The target is a Sel1 repeat family protein from Haemophilus.

Target sequence: MNKFKITVTTILLGLSLISVSTYTSAWTAEQSKIAAAMSDRLMQAVNEVEARNYSKAIEYAEPVANTPITEYNQEIVVMAQFFLGYSHLAKKNKKKAILWLQKACKNGHSDSCEMLENNKK

Starting minibinder sequence: SEEGKEAFREFLERKRDFLKKMLKLDGEAKESMIRYMLKSDIETGKELGVSPEEAERIFYEFLESL

In silico complex, binder last:
């Protein structure tokens, strides 16, 4: 059973099932808190996209999208990069949209790759 | 395994609020996020011993329940 990867992959969920010392449990709790804060900020960006408030969506998503990717935060960071590309595209900021969609595409967000192709023309 | 499937459902349950918010998005943004999250969550399912086919089924069943 590979609980370490499962715990890391589900860091958004805020739970740790690592059977380790109290010191390691404190580290895992801190990582869960950091991931929860990033997830909360991403959720605020989602709310702003729903409301078509693209400038605010960019404001909320940008710190998350600029976070260095690790195997622990990739899903959250890549989703933020997509929201930046999407929001800039909606604002007709094509240069910035391409920049962020390129990052999301390289990091495994396939639809960002398709959006890049559609905007090369 | 049944244990892996239950662990995978628990994993999805912890994303409930985020998924609810995401489902309120319109069109392209919603579908793009769902596709990416499914791809990512299939990898989590594999770590839990859940086949890609079963993980996909459980993922969409969870979305329908929201």
């Amino acid at each position: 059973m590979n609980k370490f990867k499962i715990t890391v992959t589900t860091i958004l969920l805020g739970l740790s099932l690592i059977s380790v010392s109290t010191y390691t449990s404190a580290w895992t709790a801190e990582q869960s808190k950091i991931a929860a804060a990033m997830s909360d900020r991403l959720m605020q960006a989602v709310n702003e996209v729903e409301a078509r408030n693209y400038s605010k969506a960019i404001e909320y998503a940008e710190p998350v999208a600029n976070t260095p990717i690790t195997e622990y935060n990739q899903e959250i960071v890549v989703m933020a990069q997509f929201f930046l590309g999407y929001s800039h595209l909606a604002k007709k900021n094509k240069k910035k949209a391409i920049l962020w969609l390129q990052k999301a595409c390289k990091n495994g967000h396939s639809d960002s790759c398709e959006m890049l192709e559609n905007n090369k023309k | 395994s049944e244990e892996g499937k239950e662990a995978f459902r628990e994993f999805l349950e912890r994303k409930r609020d985020f998924l609810k918010k995401m489902l309120k998005l319109d069109g392209e943004a919603k579908e793009s996020m769902i596709r990416y999250m499914l791809k990512s969550d299939i990898e989590t399912g594999k770590e839990l011993g859940v086949s890609p086919e079963e993980a996909e089924r459980i993922f969409y069943e969870f979305l329908e329940s929201l």

All structures and outcomes here are computed predictions, and none has been confirmed by experiment.

Problem: A variant changes the binder's Gly45 to Ala. What happens to binding?

Solution: Predicted binding stays put. Neither residue at this site in helix 2 keeps a contact with the target. A hydrogen bond appears elsewhere, from binder Ser32 to target His109, without evident benefit. The starting design remains the incumbent, the design on which the next variant is built.

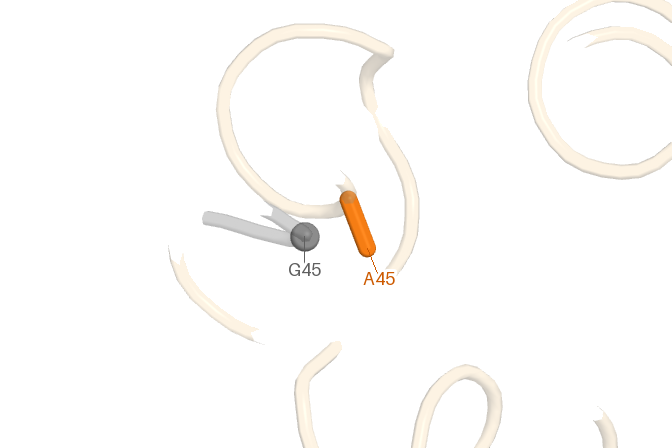
Gly45 to Ala, with the old residue gray and the new one orange; target residues are blue in close-ups, but none is near enough to appear here. Each close-up shows one of several predicted models, with close polar atoms joined by dashes; the discussion ignores those that don't recur across predictions.

Problem: Does binding get worse or better on changing binder Asp17 to Leu?

Solution: Most likely neither, by the prediction. From helix 1, Asp17 only grazes target Met43, whereas leucine rests against it, and binder Glu47 gains contact with target Asn2. Leucine is a natural nonpolar partner for methionine, but the added contact is not enough to displace the incumbent.

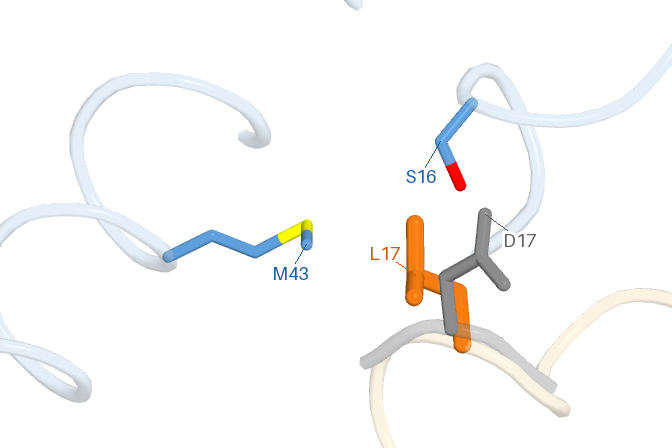
Asp17 to Leu, with target Ser16 and Met43.

Problem: Is binder Arg14 to Asn a neutral change as far as binding goes?

Solution: Yes, it is predicted to be neutral. Arg14, in helix 1, has no stable partner on the target, and asparagine merely brushes target Thr10 and Leu15. The incumbent stays.

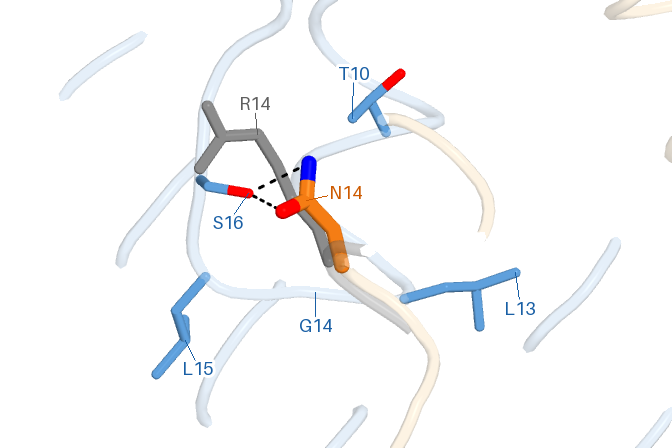
Arg14 to Asn, near target Thr10, Leu13 and Leu15.

Problem: Would binder Glu28 to Asp tighten or loosen the grip on the target?

Solution: Neither is expected. Shortening this helix 2 side chain preserves its negative charge and gives up only a glancing touch on target Met115. The replacement is not kept.

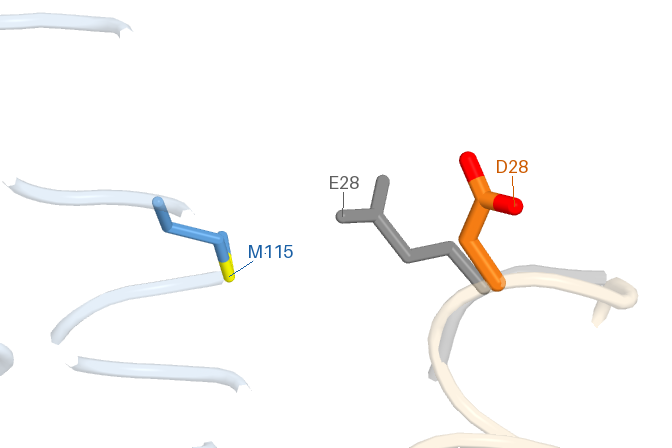
Glu28 to Asp, with target Met115.

Problem: Suppose binder Leu48 changes to Ile. What happens to binding?

Solution: Computed binding holds steady, and the incumbent stands. Neither isomer makes lasting contact with the target from this part of helix 2, so moving the side chain's branch probably matters little.

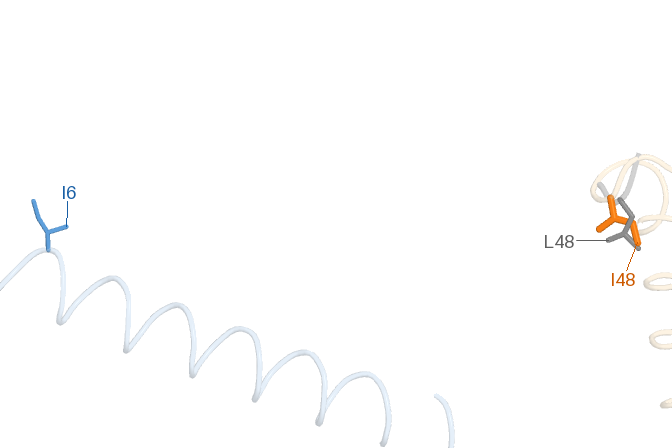
Leu48 to Ile, with target Ile6.

Problem: Is binding worse or better with binder Phe18 to Met?

Solution: Better, the prediction says, and this variant becomes the incumbent. In helix 1, Phe18 lies against target Leu42, Met43, Val46 and Met79. Methionine keeps only Leu42 and Met43 of that patch, but binder Met22 now reaches target Val46 and Phe83. A flexible chain in place of a rigid ring may let its neighbour settle onto the nonpolar surface.

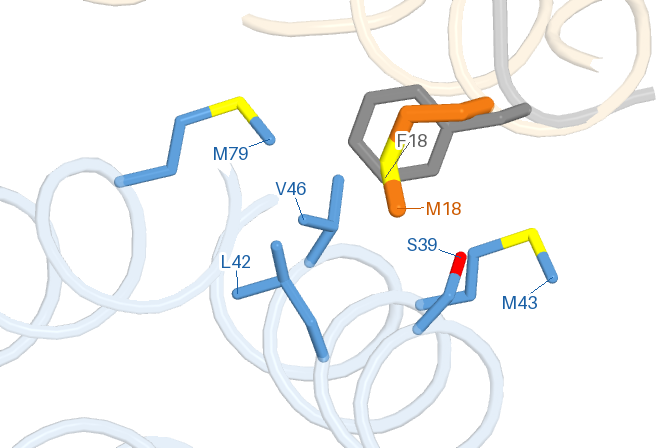
Phe18 to Met, among target Leu42, Met43, Val46 and Met79.

Problem: Is binder Tyr36 to Arg neutral for binding?

Solution: No, it is predicted to be severely detrimental and is dropped. From helix 2, Tyr36 nestles against target Glu75, Val78, Met79, Gly108 and His109. With arginine, the binder cannot be placed reliably, so its new contacts are unknown. A flexible, charged chain is probably a poor substitute for a broad aromatic ring on this partly nonpolar surface.

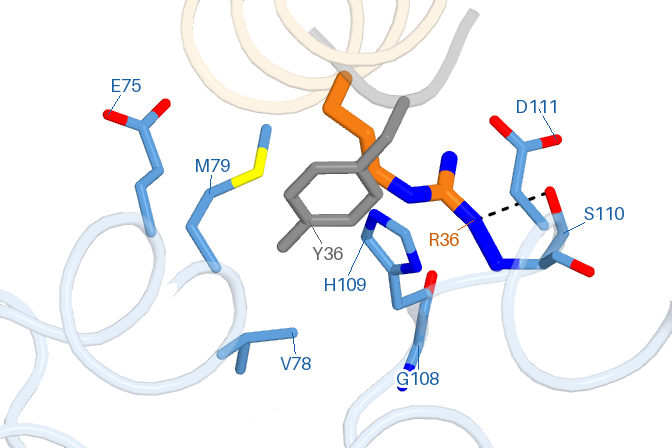
Tyr36 to Arg, with target Glu75, Val78, Met79 and His109.

Problem: Would binder Arg14 to His tighten or loosen the grip?

Solution: Neither, as modelled. Histidine, like arginine, finds no steady hold on the target, suggesting that a full positive charge is unnecessary here. The incumbent is unchanged.

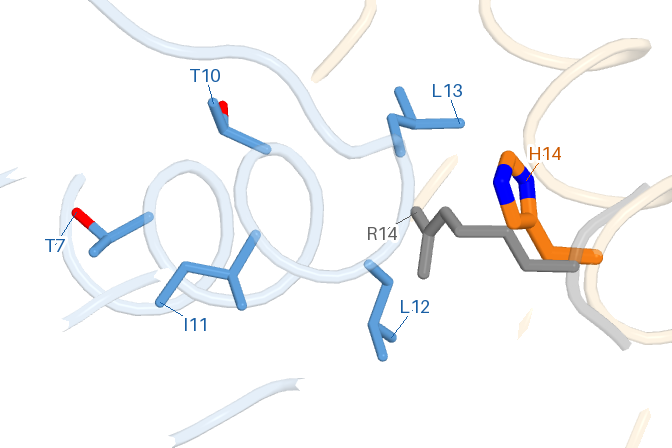
Arg14 to His, near target Thr7, Thr10 and Ile11.

Problem: A binder variant combines Lys21 to Tyr with Tyr36 to Gly. What happens to binding?

Solution: Predicted binding decreases sharply, and neither replacement is kept. In the incumbent, Lys21 of helix 1 lies along target Met43 and Asn47 and hydrogen-bonds to the latter. Tyrosine substitutes a bulky, uncharged ring there, while glycine at position 36 removes the side chain entirely. No trustworthy arrangement of the complex emerges, and either replacement, or both, could be responsible.

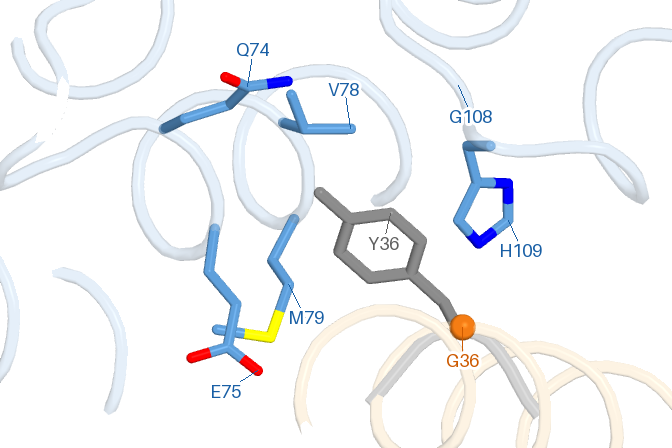
Tyr36 to Gly, with the variant laid onto the earlier design's pose beside target Glu75, Val78, Met79 and His109.

Problem: Does binding get worse or better when the binder carries Arg14 to Gln and Lys21 to Tyr?

Solution: Far worse, by the prediction, so the incumbent stays. The variant's position on the target is too uncertain to read contacts from. Because binder position 14 tolerates asparagine and histidine, suspicion falls on losing Lys21 and its hydrogen bond to target Asn47, although that replacement is not tested alone.

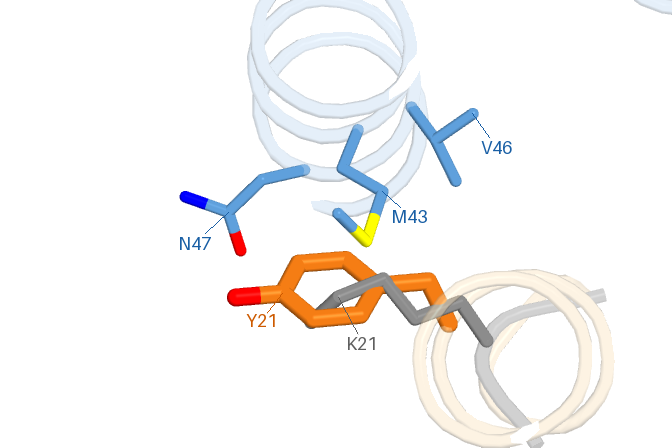
Lys21 to Tyr, with target Met43, Val46 and Asn47.

Problem: Is binder Ser40 to Leu a neutral change?

Solution: Yes, computed binding is about the same. Both side chains lean on target Glu75 from helix 2, and a larger nonpolar group presumably has little to offer a charged partner. Binder Lys39 gains a hydrogen bond to target Ser110, but the incumbent holds.

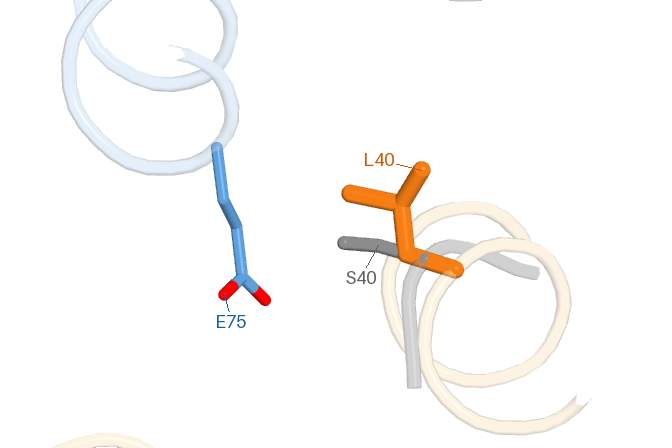
Ser40 to Leu, beside target Glu75.

Problem: Would binder Arg14 to Lys tighten or loosen the hold on the target?

Solution: Likely neither, according to the prediction. One positive side chain replaces another, and neither engages the target consistently. The incumbent keeps its arginine.

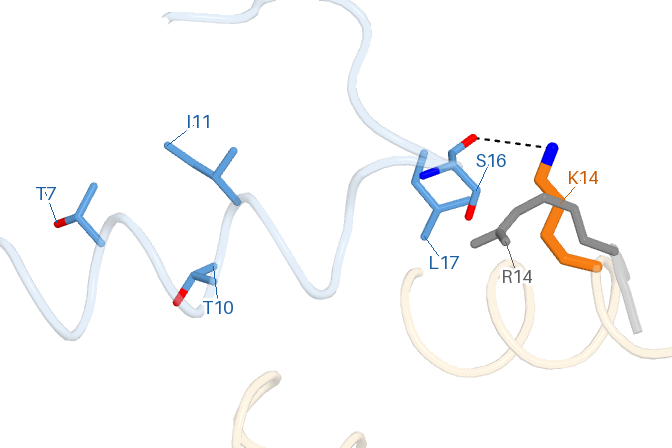
Arg14 to Lys, near target Thr7, Thr10 and Ser16.

Problem: What happens to binding when binder Asp26 to Tyr accompanies Tyr36 to Lys?

Solution: Modelled binding falls steeply, and the pair is discarded. Asp26, in the loop between the binder's helices, forms a salt bridge with target Arg52 that uncharged tyrosine cannot reproduce. Position 36 also loses its ring. The variant has no dependable placement, which fits the earlier Tyr36 results, but the two effects cannot be separated.

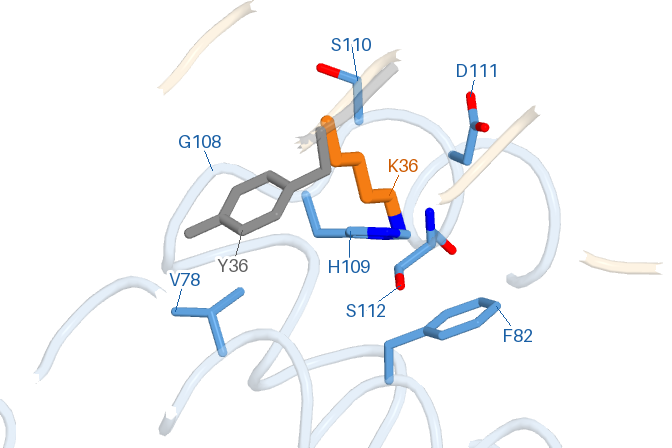
Tyr36 to Lys, with the variant overlaid on the earlier design's pose near target Val78, Phe82, His109 and Asp111.

Problem: Is binding worse or better with binder Ser32 to Ala plus Met37 to Leu?

Solution: It is predicted to be better, and both helix 2 replacements enter the incumbent. Ser32 hydrogen-bonds to target His109 and Asp111. Alanine lacks the hydroxyl but still touches Asp111, meets target Phe82 and has a backbone hydrogen bond with His109. Leu37 retains methionine's contact with target Met79 and adds target Glu75. Elsewhere, binder Ser40 gains a hydrogen bond to that glutamate, while binder Met18 leaves target Leu42. The helix may sit more snugly, though neither replacement can be credited alone.

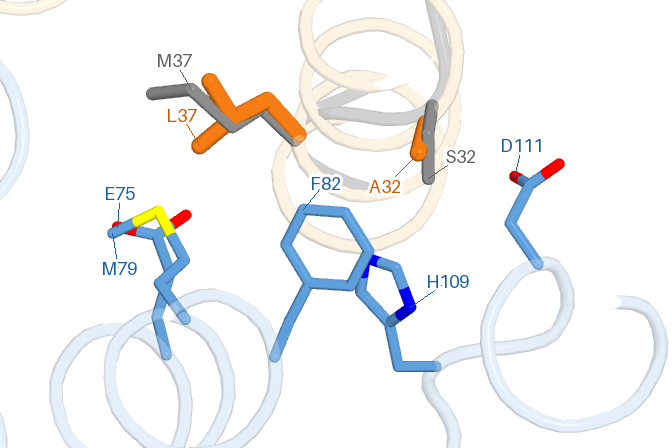
Ser32 to Ala and Met37 to Leu, with target Glu75, Met79, Phe82, His109 and Asp111.

Problem: As far as binding goes, is binder Lys39 to Met neutral?

Solution: No, the computed effect is strongly detrimental, and lysine stays. From helix 2, Lys39 donates a hydrogen bond to the backbone of target Gly108, which methionine's side chain cannot do. The binder adopts a different pose, with Met39 against target Tyr72, suggesting that the lysine helps fix the helix in place.

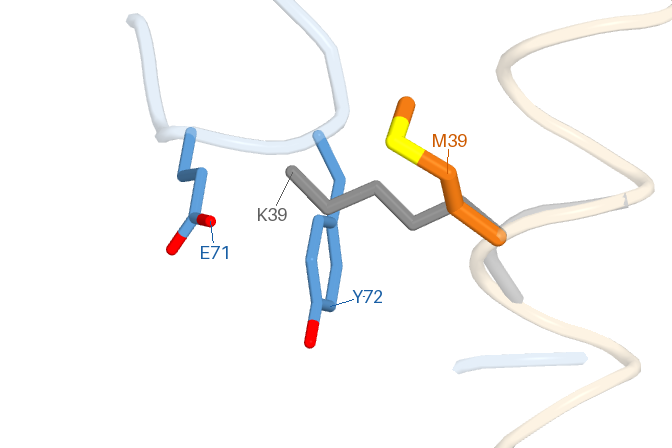
Lys39 to Met, with the old binder laid onto the new pose near target Glu71 and Tyr72.

Problem: Would binder Ala29 to Leu tighten or loosen the grip?

Solution: It is expected to loosen it, so the incumbent stands. Ala29, early in helix 2, touches target Tyr86. Leucine also reaches target Phe82 and Phe83, and binder Met22 picks up target Met79. However, binder Leu25 loses target Val49, and binder Ala32 loses its backbone hydrogen bond with target His109. The extra bulk may push neighbouring residues out of position.

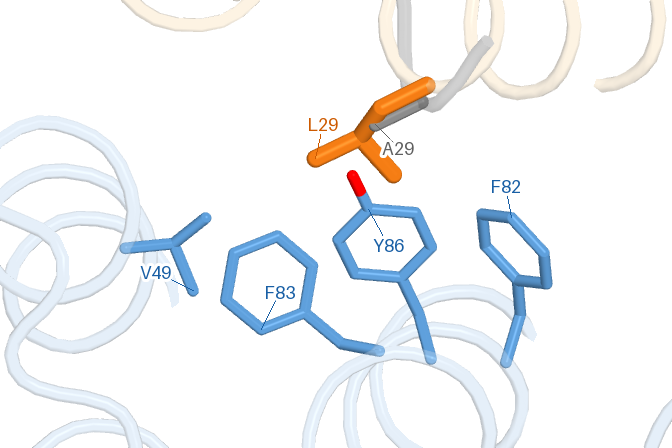
Ala29 to Leu, among target Val49, Phe82, Phe83 and Tyr86.

Problem: A binder variant introduces Glu10 to Tyr and Tyr36 to Lys. What happens to binding?

Solution: Predicted binding decreases greatly, and the variant is set aside. No convincing docked position is found. Glu10, in helix 1, has no regular target contact to lose, so replacing the well-seated Tyr36 is the likelier cause, although an effect of the new Tyr10 cannot be excluded.

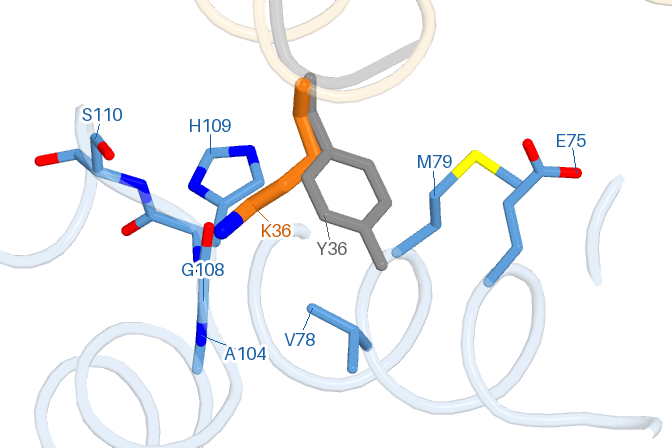
Tyr36 to Lys, with the variant superimposed on the earlier design's pose by target Glu75, Val78, Met79 and His109.

Problem: Does binding get worse or better with binder Asp41 to Ala?

Solution: Better, as computed, and this variant becomes the incumbent. Asp41, in helix 2, holds a negative charge close to the equally negative target Glu75. Alanine makes no lasting target contact, so the gain probably comes from relieving repulsion. It comes even though binder Ala32 loses its backbone hydrogen bond with target His109 and binder Tyr36 loses contact with target Gly108.

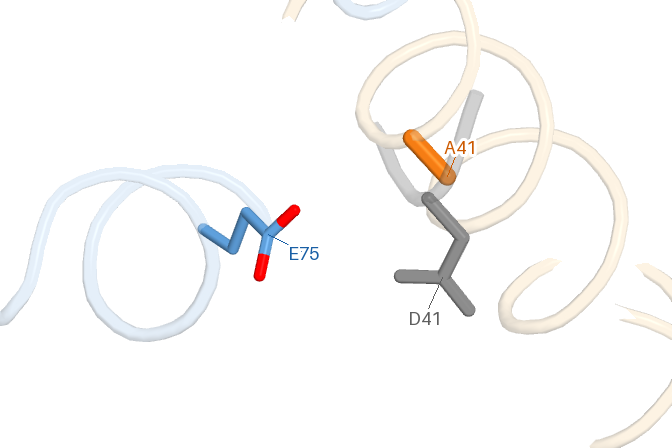
Asp41 to Ala, with target Glu75.

The best design overall carries Phe18 to Met, Ser32 to Ala, Met37 to Leu and Asp41 to Ala. It is predicted to bind far better than the starting design, and its interface is modelled with confidence.

Final sequence: SEEGKEAFREFLERKRDMLKKMLKLDGEAKEAMIRYLLKSAIETGKELGVSPEEAERIFYEFLESL

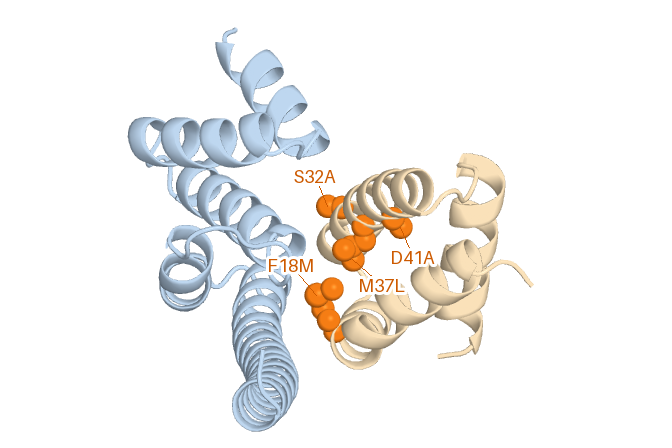
The whole final complex, with the target pale blue, the binder pale orange and the side chains that differ from the start as orange spheres.

The predictions favor a binder that covers the target's nonpolar surface around Met43, Val46, Met79, Phe82 and Phe83 without crowding it. On the binder, that means methionine rather than phenylalanine at 18, alanine rather than leucine at 29, and Ala32 together with Leu37. Binder Leu25 and Met33 also cover this surface, though neither is varied. The aromatic Tyr36 appears central, since every variant lacking it fares far worse.

Around this core, the predictions favor complementary polar groups. Binder Lys39 hydrogen-bonds to the backbone of target Gly108, and binder Lys21, whose importance is inferred only from paired replacements, ends in a salt bridge with target Asp40. Binder Lys15 and Arg35, both unvaried, pair with target Glu75 and Asp111 respectively, and binder position 41 does better with small, uncharged alanine.

The changes to avoid in the binder are removing the ring at 36, giving up the lysine at 39 or probably at 21, adding bulk at 29, and placing a negative charge beside target Glu75. The replacements tried singly at binder positions 14, 17, 28, 40, 45 and 48 leave predicted binding about where it was.